Mutating a nanobody against a bacterial hydroxylase domain protein

The target is a bacterial aspartyl/asparaginyl/proline hydroxylase domain-containing protein.

Target sequence: MDTPVMTRCPYVRTALTSFKCPVRAVRFLRLSPGSTIKEHEDFTLGFENDQVRMHIPVVTNADVDFFLGGRQLEIKEGECWYLDLSLPHSVRNRGTTERVHLVIDCEVNEWLRDLIQVNAGSQAFAEVRRISFGD

Starting nanobody, numbered sequentially along the chain: QVQLVESGGGLVQPGGSLRLSCVASGFTLSNSIVNWFRQAPGKEREFVAGVKMVTNFLYYADSVKGRFTVSRDDAKNTVYLQMNSLKPEDTGVYYCKRRPLKTGEELWGQGTQVTVSS

Predicted starting complex, target first:
Amino acid sequence: MDTPVMTRCPYVRTALTSFKCPVRAVRFLRLSPGSTIKEHEDFTLGFENDQVRMHIPVVTNADVDFFLGGRQLEIKEGECWYLDLSLPHSVRNRGTTERVHLVIDCEVNEWLRDLIQVNAGSQAFAEVRRISFGD
Amino acid sequence: QVQLVESGGGLVQPGGSLRLSCVASGFTLSNSIVNWFRQAPGKEREFVAGVKMVTNFLYYADSVKGRFTVSRDDAKNTVYLQMNSLKPEDTGVYYCKRRPLKTGEELWGQGTQVTVSS
């Protein structure tokens, strides 16, 4: 559970304990300097499949280009984001340092649906949404 | 038989317009994600624009935003790409791609050539 990255980023443990839904997987996804994740779609992710992937940038830099549905995202270290990865997306790290996201695969339950939805009973899920865990 | 067919490509001068059509046969587009891609010679295929049909959510690559518009005609089972203010950089083969939301196969059209040249 505790890796060298978790020791340097204590908010990761706090974020993981804040999820009140079944967590299927927790992974660190690394993108080396100069590397690209080519544009693709993840058809198994999304509310339609009762699975979503949350992203928390652990290490990033100003020269990371993350596109989702043609829109360049501005995602900062320590923020937790819902991203609809069923849409086309790509990532390029033009920087000189690595980029690391903590990704959390969640099973959708009522708590998670309410957390992400703008309106109760609506089908209008945000395709990109910063998540605040309320206190 | 299940297929997607693009049409409407051609040769056009810079600043001109074209309207591409993506017509589906053998299945209904209404529960799909439909994306337009393009590929210039010697380059990788790149995303252009798309629509999540169920929610009518439209999205565009930054390079075409404000110039291209996606629309649909459900009665004709068709998605359109209106391309205005065309630039030489828009030259390539344009493909439509359908992805189902749940079950079914991903489909590509055969492509339609767009050439923007002075």

All structures and changes in binding described here were predicted by computation, and none was measured.

The first round made F57M in the binder's CDR2, and predicted affinity rose. The phenylalanine had rested against target L87 and E127, and methionine kept the same partners. Its flexible, nonpolar chain may have fitted that surface more easily than a rigid ring, though the contacts alone did not explain the gain. F57M was carried forward.

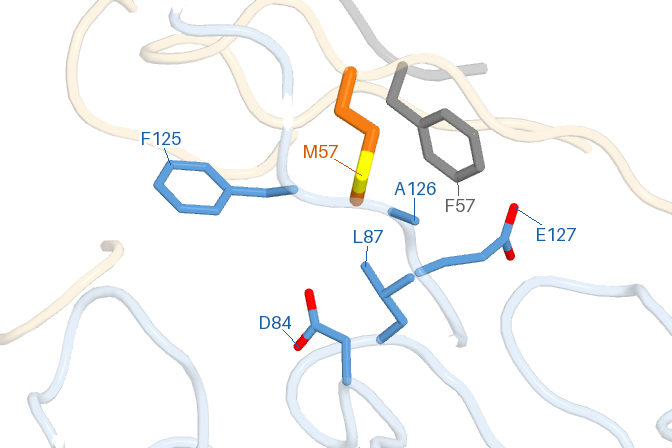
F57M near target L87 and E127, with the old side chain in gray, the new one in orange and target residues in blue. The close-ups each come from a single predicted structure, whose polar contacts are dashed; the text follows the consensus of the predictions, so the two can differ.

N35L, in CDR1, scored below the best design so far. The asparagine had lain against target P88, and leucine touched both P88 and E41. Binder F37 also reached P88, but binder F47 lost target G70, and M57 lost L87 and E127. A nonpolar group beside the charged E41 may have been a poor match, and the new contacts came at the expense of others.

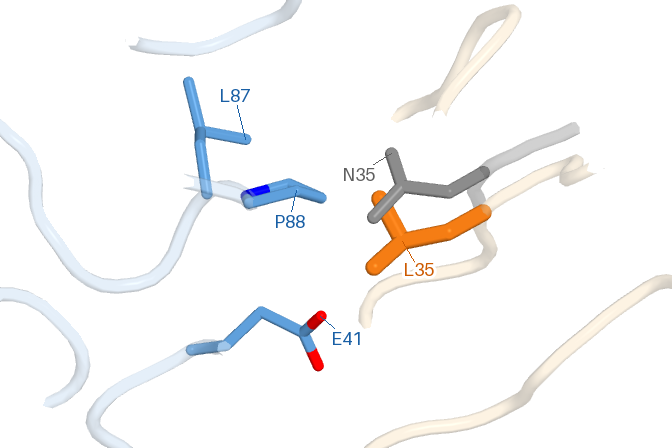
N35L with target E41, L87 and P88.

R99Y, in CDR3, brought a large predicted loss. The arginine had lain along target E41 and F43 while forming a salt bridge with E41. With tyrosine, the nanobody could not be placed reliably on the target. An aromatic ring might suit F43, but it could not supply the positive charge that E41 probably needed.

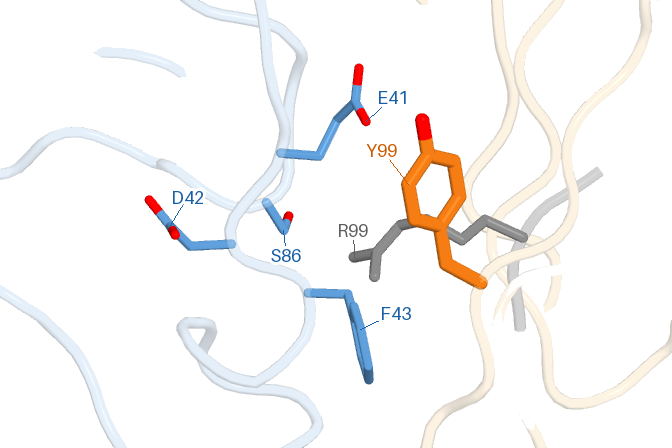
R99Y beside target E41, F43 and S86.

With R99K at the same position, predicted affinity fell. Lysine preserved the salt bridge and the packing against target E41 and F43, and added a hydrogen bond to the E41 backbone. Those contacts gave no obvious reason for a loss. Charge alone was apparently not enough, and arginine's longer reach and flat guanidinium group may also have mattered.

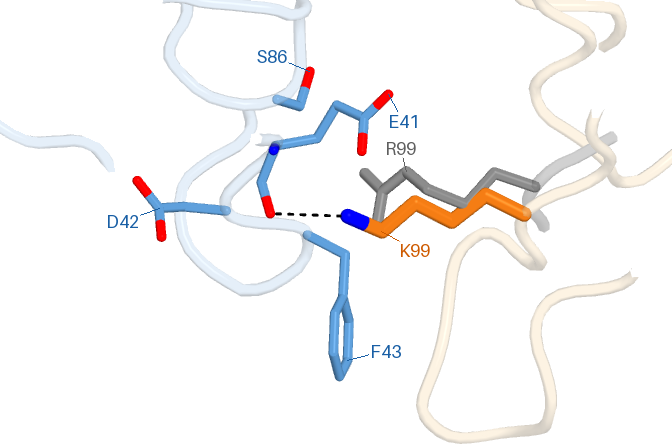
R99K beside target E41, F43 and S86.

The next round tried K97N, also in CDR3, and it scored far below the best design so far. K97 had made its own salt bridge with target E41, and the mutant gave no dependable model of the complex. Asparagine is shorter and neutral, so losing that charge pair was a likely cause.

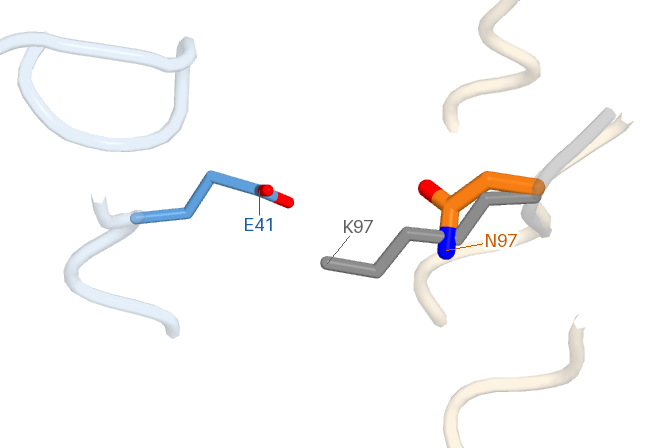
K97N near target E41, with the variant overlaid on the earlier design's pose.

K52R, in CDR2, produced a predicted loss. The lysine had formed salt bridges with target E48 and D84 and a hydrogen bond with S86. Arginine kept all of these and also touched target F47. Elsewhere, binder F37, T55 and Y59 picked up target P88, A124 and E127, respectively, while binder N35 lost P88 and M57 lost L87 and E127. The bulkier head group may have shifted the nanobody into a less favorable fit.

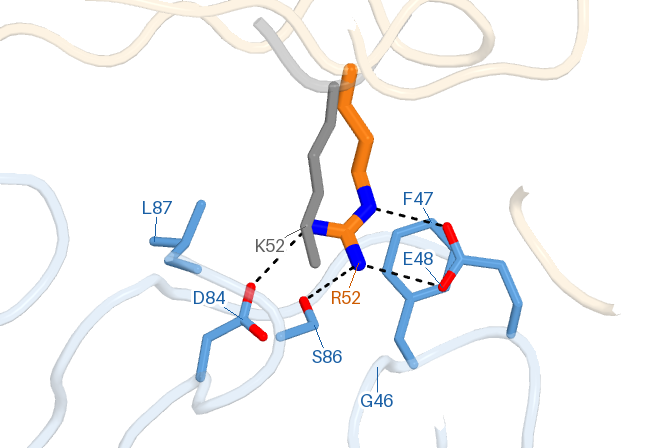
K52R among target F47, E48, D84 and S86.

Predicted affinity fell with K97H. Where lysine had formed a salt bridge with target E41, histidine only grazed it, and new packing between binder K52 and target E48 did not make up the difference. Histidine is shorter and mostly uncharged at neutral pH. Together with K97N, this suggested that the position needed a positive charge able to reach E41.

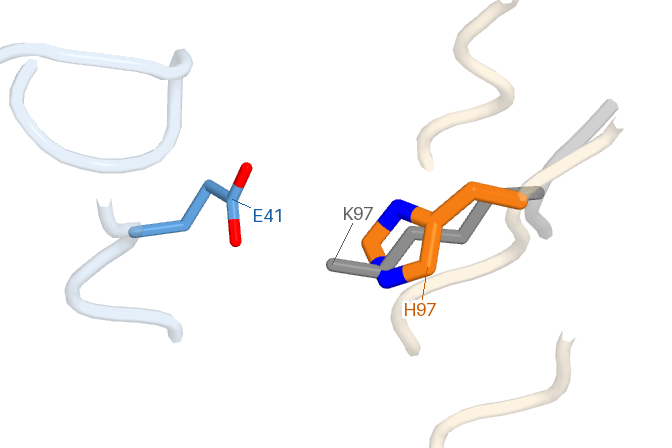
K97H near target E41.

N35V led to a steep fall in predicted affinity. The asparagine had touched target P88, but with valine no trustworthy binding arrangement emerged. Like leucine, valine removed a polar amide near target E41, and its branching close to the backbone may have fitted especially badly.

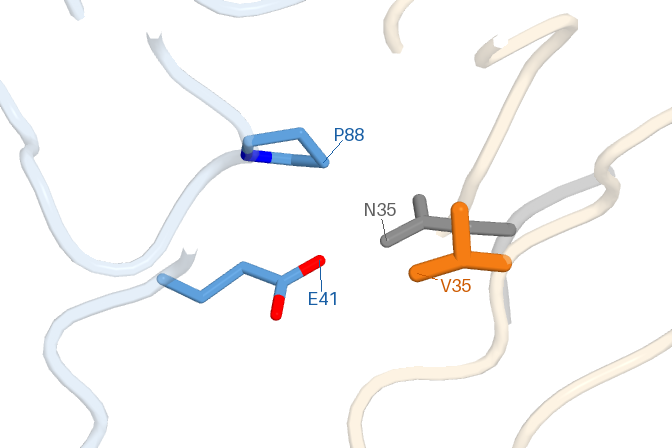
N35V with target E41 and P88.

K102R, in CDR3, left predicted affinity essentially unchanged. The lysine had only brushed target F43, E48 and N49, whereas arginine made a hydrogen bond to the E48 backbone. Such a bond at the edge of an interface may be worth little, because water can make it too. The design kept K102.

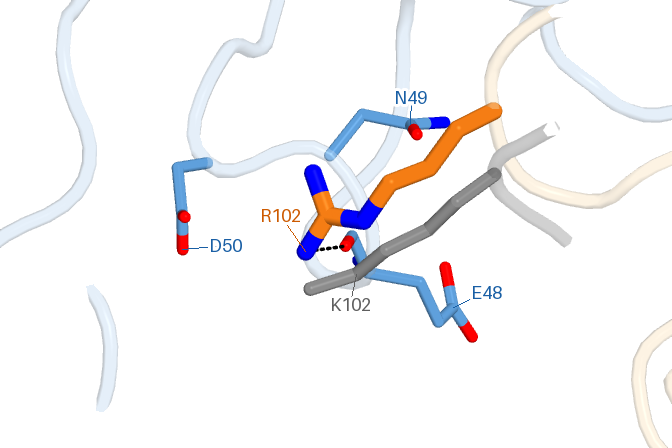
K102R near target E48, N49 and D50.

The following round combined Y59V/K102Y, in CDR2 and CDR3, and the result was a large predicted loss. Y59 had packed against target L87, while K102 had made only glancing contacts. The mutant had no reliable placement on the target. Valine may have been too short to reach L87, and tyrosine removed a positive charge near target E48, but the two effects could not be separated.

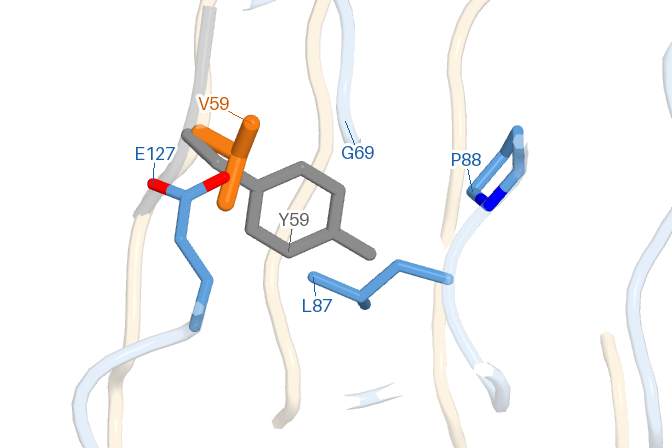
Y59V near target G69, L87, P88 and E127, with the variant overlaid on the earlier design's pose.

N35R scored far below the best design so far. In place of asparagine's contact with target P88, there was no credible complex to inspect. Arginine could in principle have paired with target E41, but it may have crowded a site already served by binder K97 and R99. With leucine and valine also disfavored, the position seemed to prefer a compact, neutral, polar side chain.

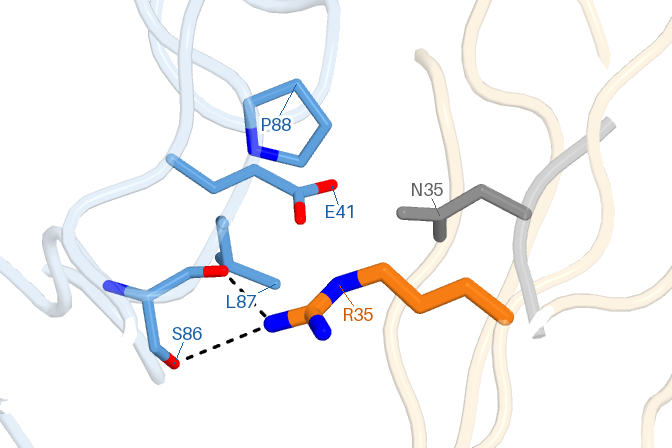
N35R with target E41, S86, L87 and P88.

Under Y59H/R99Y, predicted affinity dropped sharply. The mutations replaced the tyrosine resting on target L87 and the arginine that engaged E41 and F43, and the binding arrangement was left unresolved. R99Y had already done this on its own, so the round revealed little about histidine at position 59.

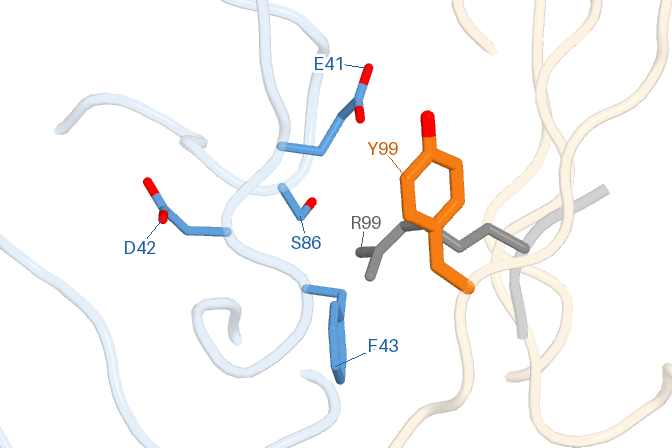
R99Y, from the Y59H/R99Y pair, beside target E41, F43 and S86.

Y59N/L101E gave a large predicted loss. Y59 had covered target L87, while L101, in CDR3, had lain against target E48 and made a backbone hydrogen bond with N49. The mutant could not be positioned with any certainty. Asparagine offered less nonpolar surface to L87, and glutamate put a negative charge beside E48. Either or both could have been responsible.

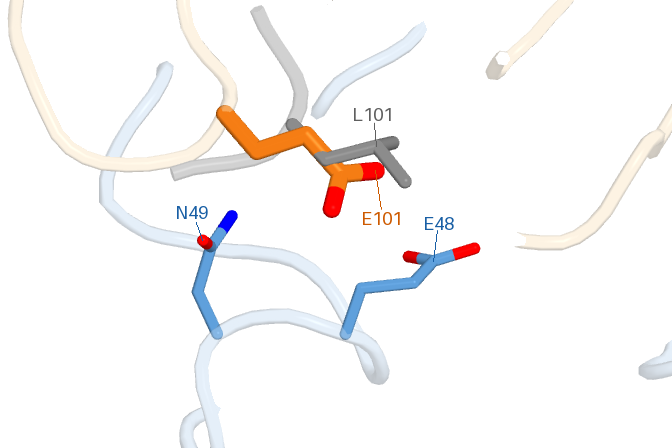
L101E near target E48 and N49.

P100L/L101Y, at neighboring CDR3 positions, scored above the best design so far. Neither proline nor leucine at position 100 made a stable contact with the target. Y101 packed against target E48 as leucine had, though without the backbone hydrogen bond to N49. Binder F37 gained contact with target P88 and binder K52 packed against E48, while binder F47 lost target G70. Removing proline may have relaxed the loop, and tyrosine may have covered E48 better, but neither mutation was tested alone. Both were carried forward.

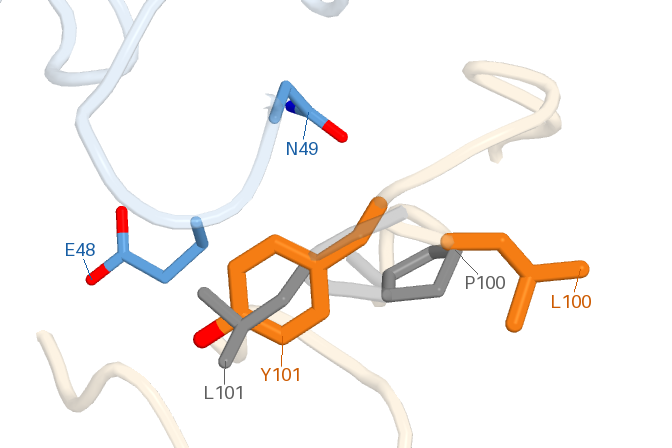
P100L/L101Y near target E48 and N49.

V54T, in CDR2, yielded a predicted gain. Valine had made no consistent target contact, and threonine lightly touched target E48. Binder F47 regained target G70, and binder K102 formed a hydrogen bond to the E48 backbone. Threonine has nearly the shape of valine, with a hydroxyl replacing a methyl, which may have suited the acidic neighborhood. The mutation was kept.

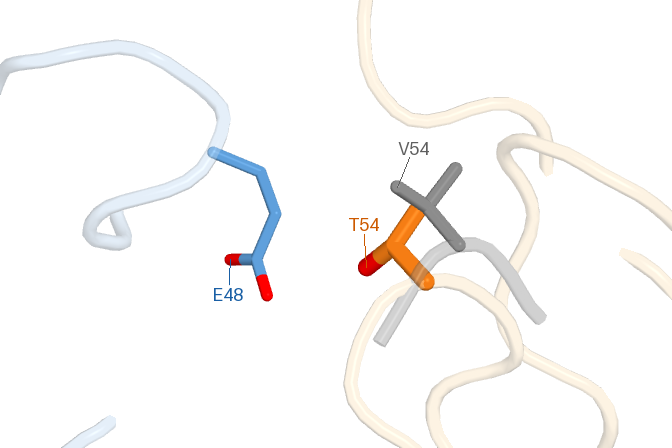
V54T near target E48.

With R99E, the design scored far below the best design so far. The arginine had packed against target E41 and F43, formed a salt bridge with E41 and donated a hydrogen bond to the S86 backbone. Glutamate gave no convincing complex. Reversing the charge probably turned attraction to E41 into repulsion, consistent with the milder loss seen when lysine preserved it.

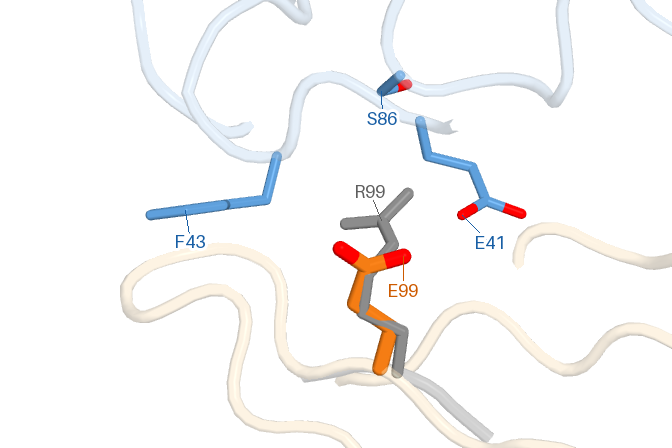
R99E beside target E41, F43 and S86.

The best design overall carried V54T/F57M/P100L/L101Y. Its predicted affinity was far above that of the starting nanobody, and its interface was modelled with moderate confidence.

Final sequence: QVQLVESGGGLVQPGGSLRLSCVASGFTLSNSIVNWFRQAPGKEREFVAGVKMTTNMLYYADSVKGRFTVSRDDAKNTVYLQMNSLKPEDTGVYYCKRRLYKTGEELWGQGTQVTVSS

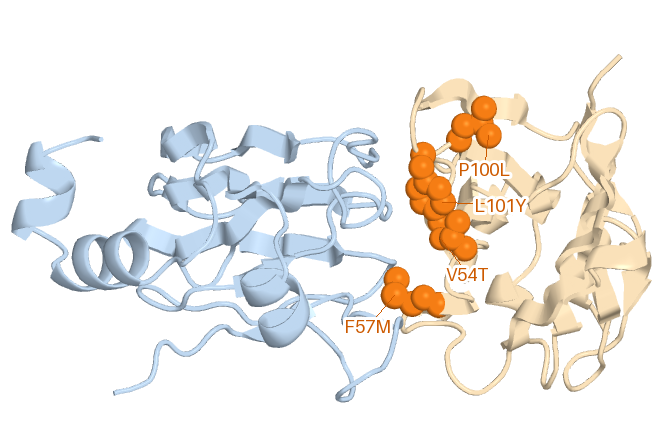
The final complex, with the target in pale blue, the binder in pale orange and the side chains that differ from the start as orange spheres.

The predictions favor a binder that meets this target's acidic loops with well-fitted positive side chains. Target E41 is best served by lysine at binder position 97 and arginine at 99, which also contacts target F43 and S86. Asparagine is preferred at 35, where in the final model it touched target P88 and hydrogen bonded to E41. Target E48 and D84 favor lysine at binder position 52. Around E48, the predictions also favor threonine at 54 and the pairing of leucine at 100 with tyrosine at 101, while 102 accepts lysine or arginine.

Target L87 is covered by the nonpolar surfaces of binder M57 and Y59, although Y59 was never changed alone. Binder F47, A61 and D62 meet the target loop around G70, but their importance was not tested. The predictions argue against removing or reversing the positive charges facing E41, placing nonpolar or bulky residues at 35, and assuming that lysine and arginine are interchangeable at 52 or 99. They favor leaving the salt bridges intact and refining the residues around them.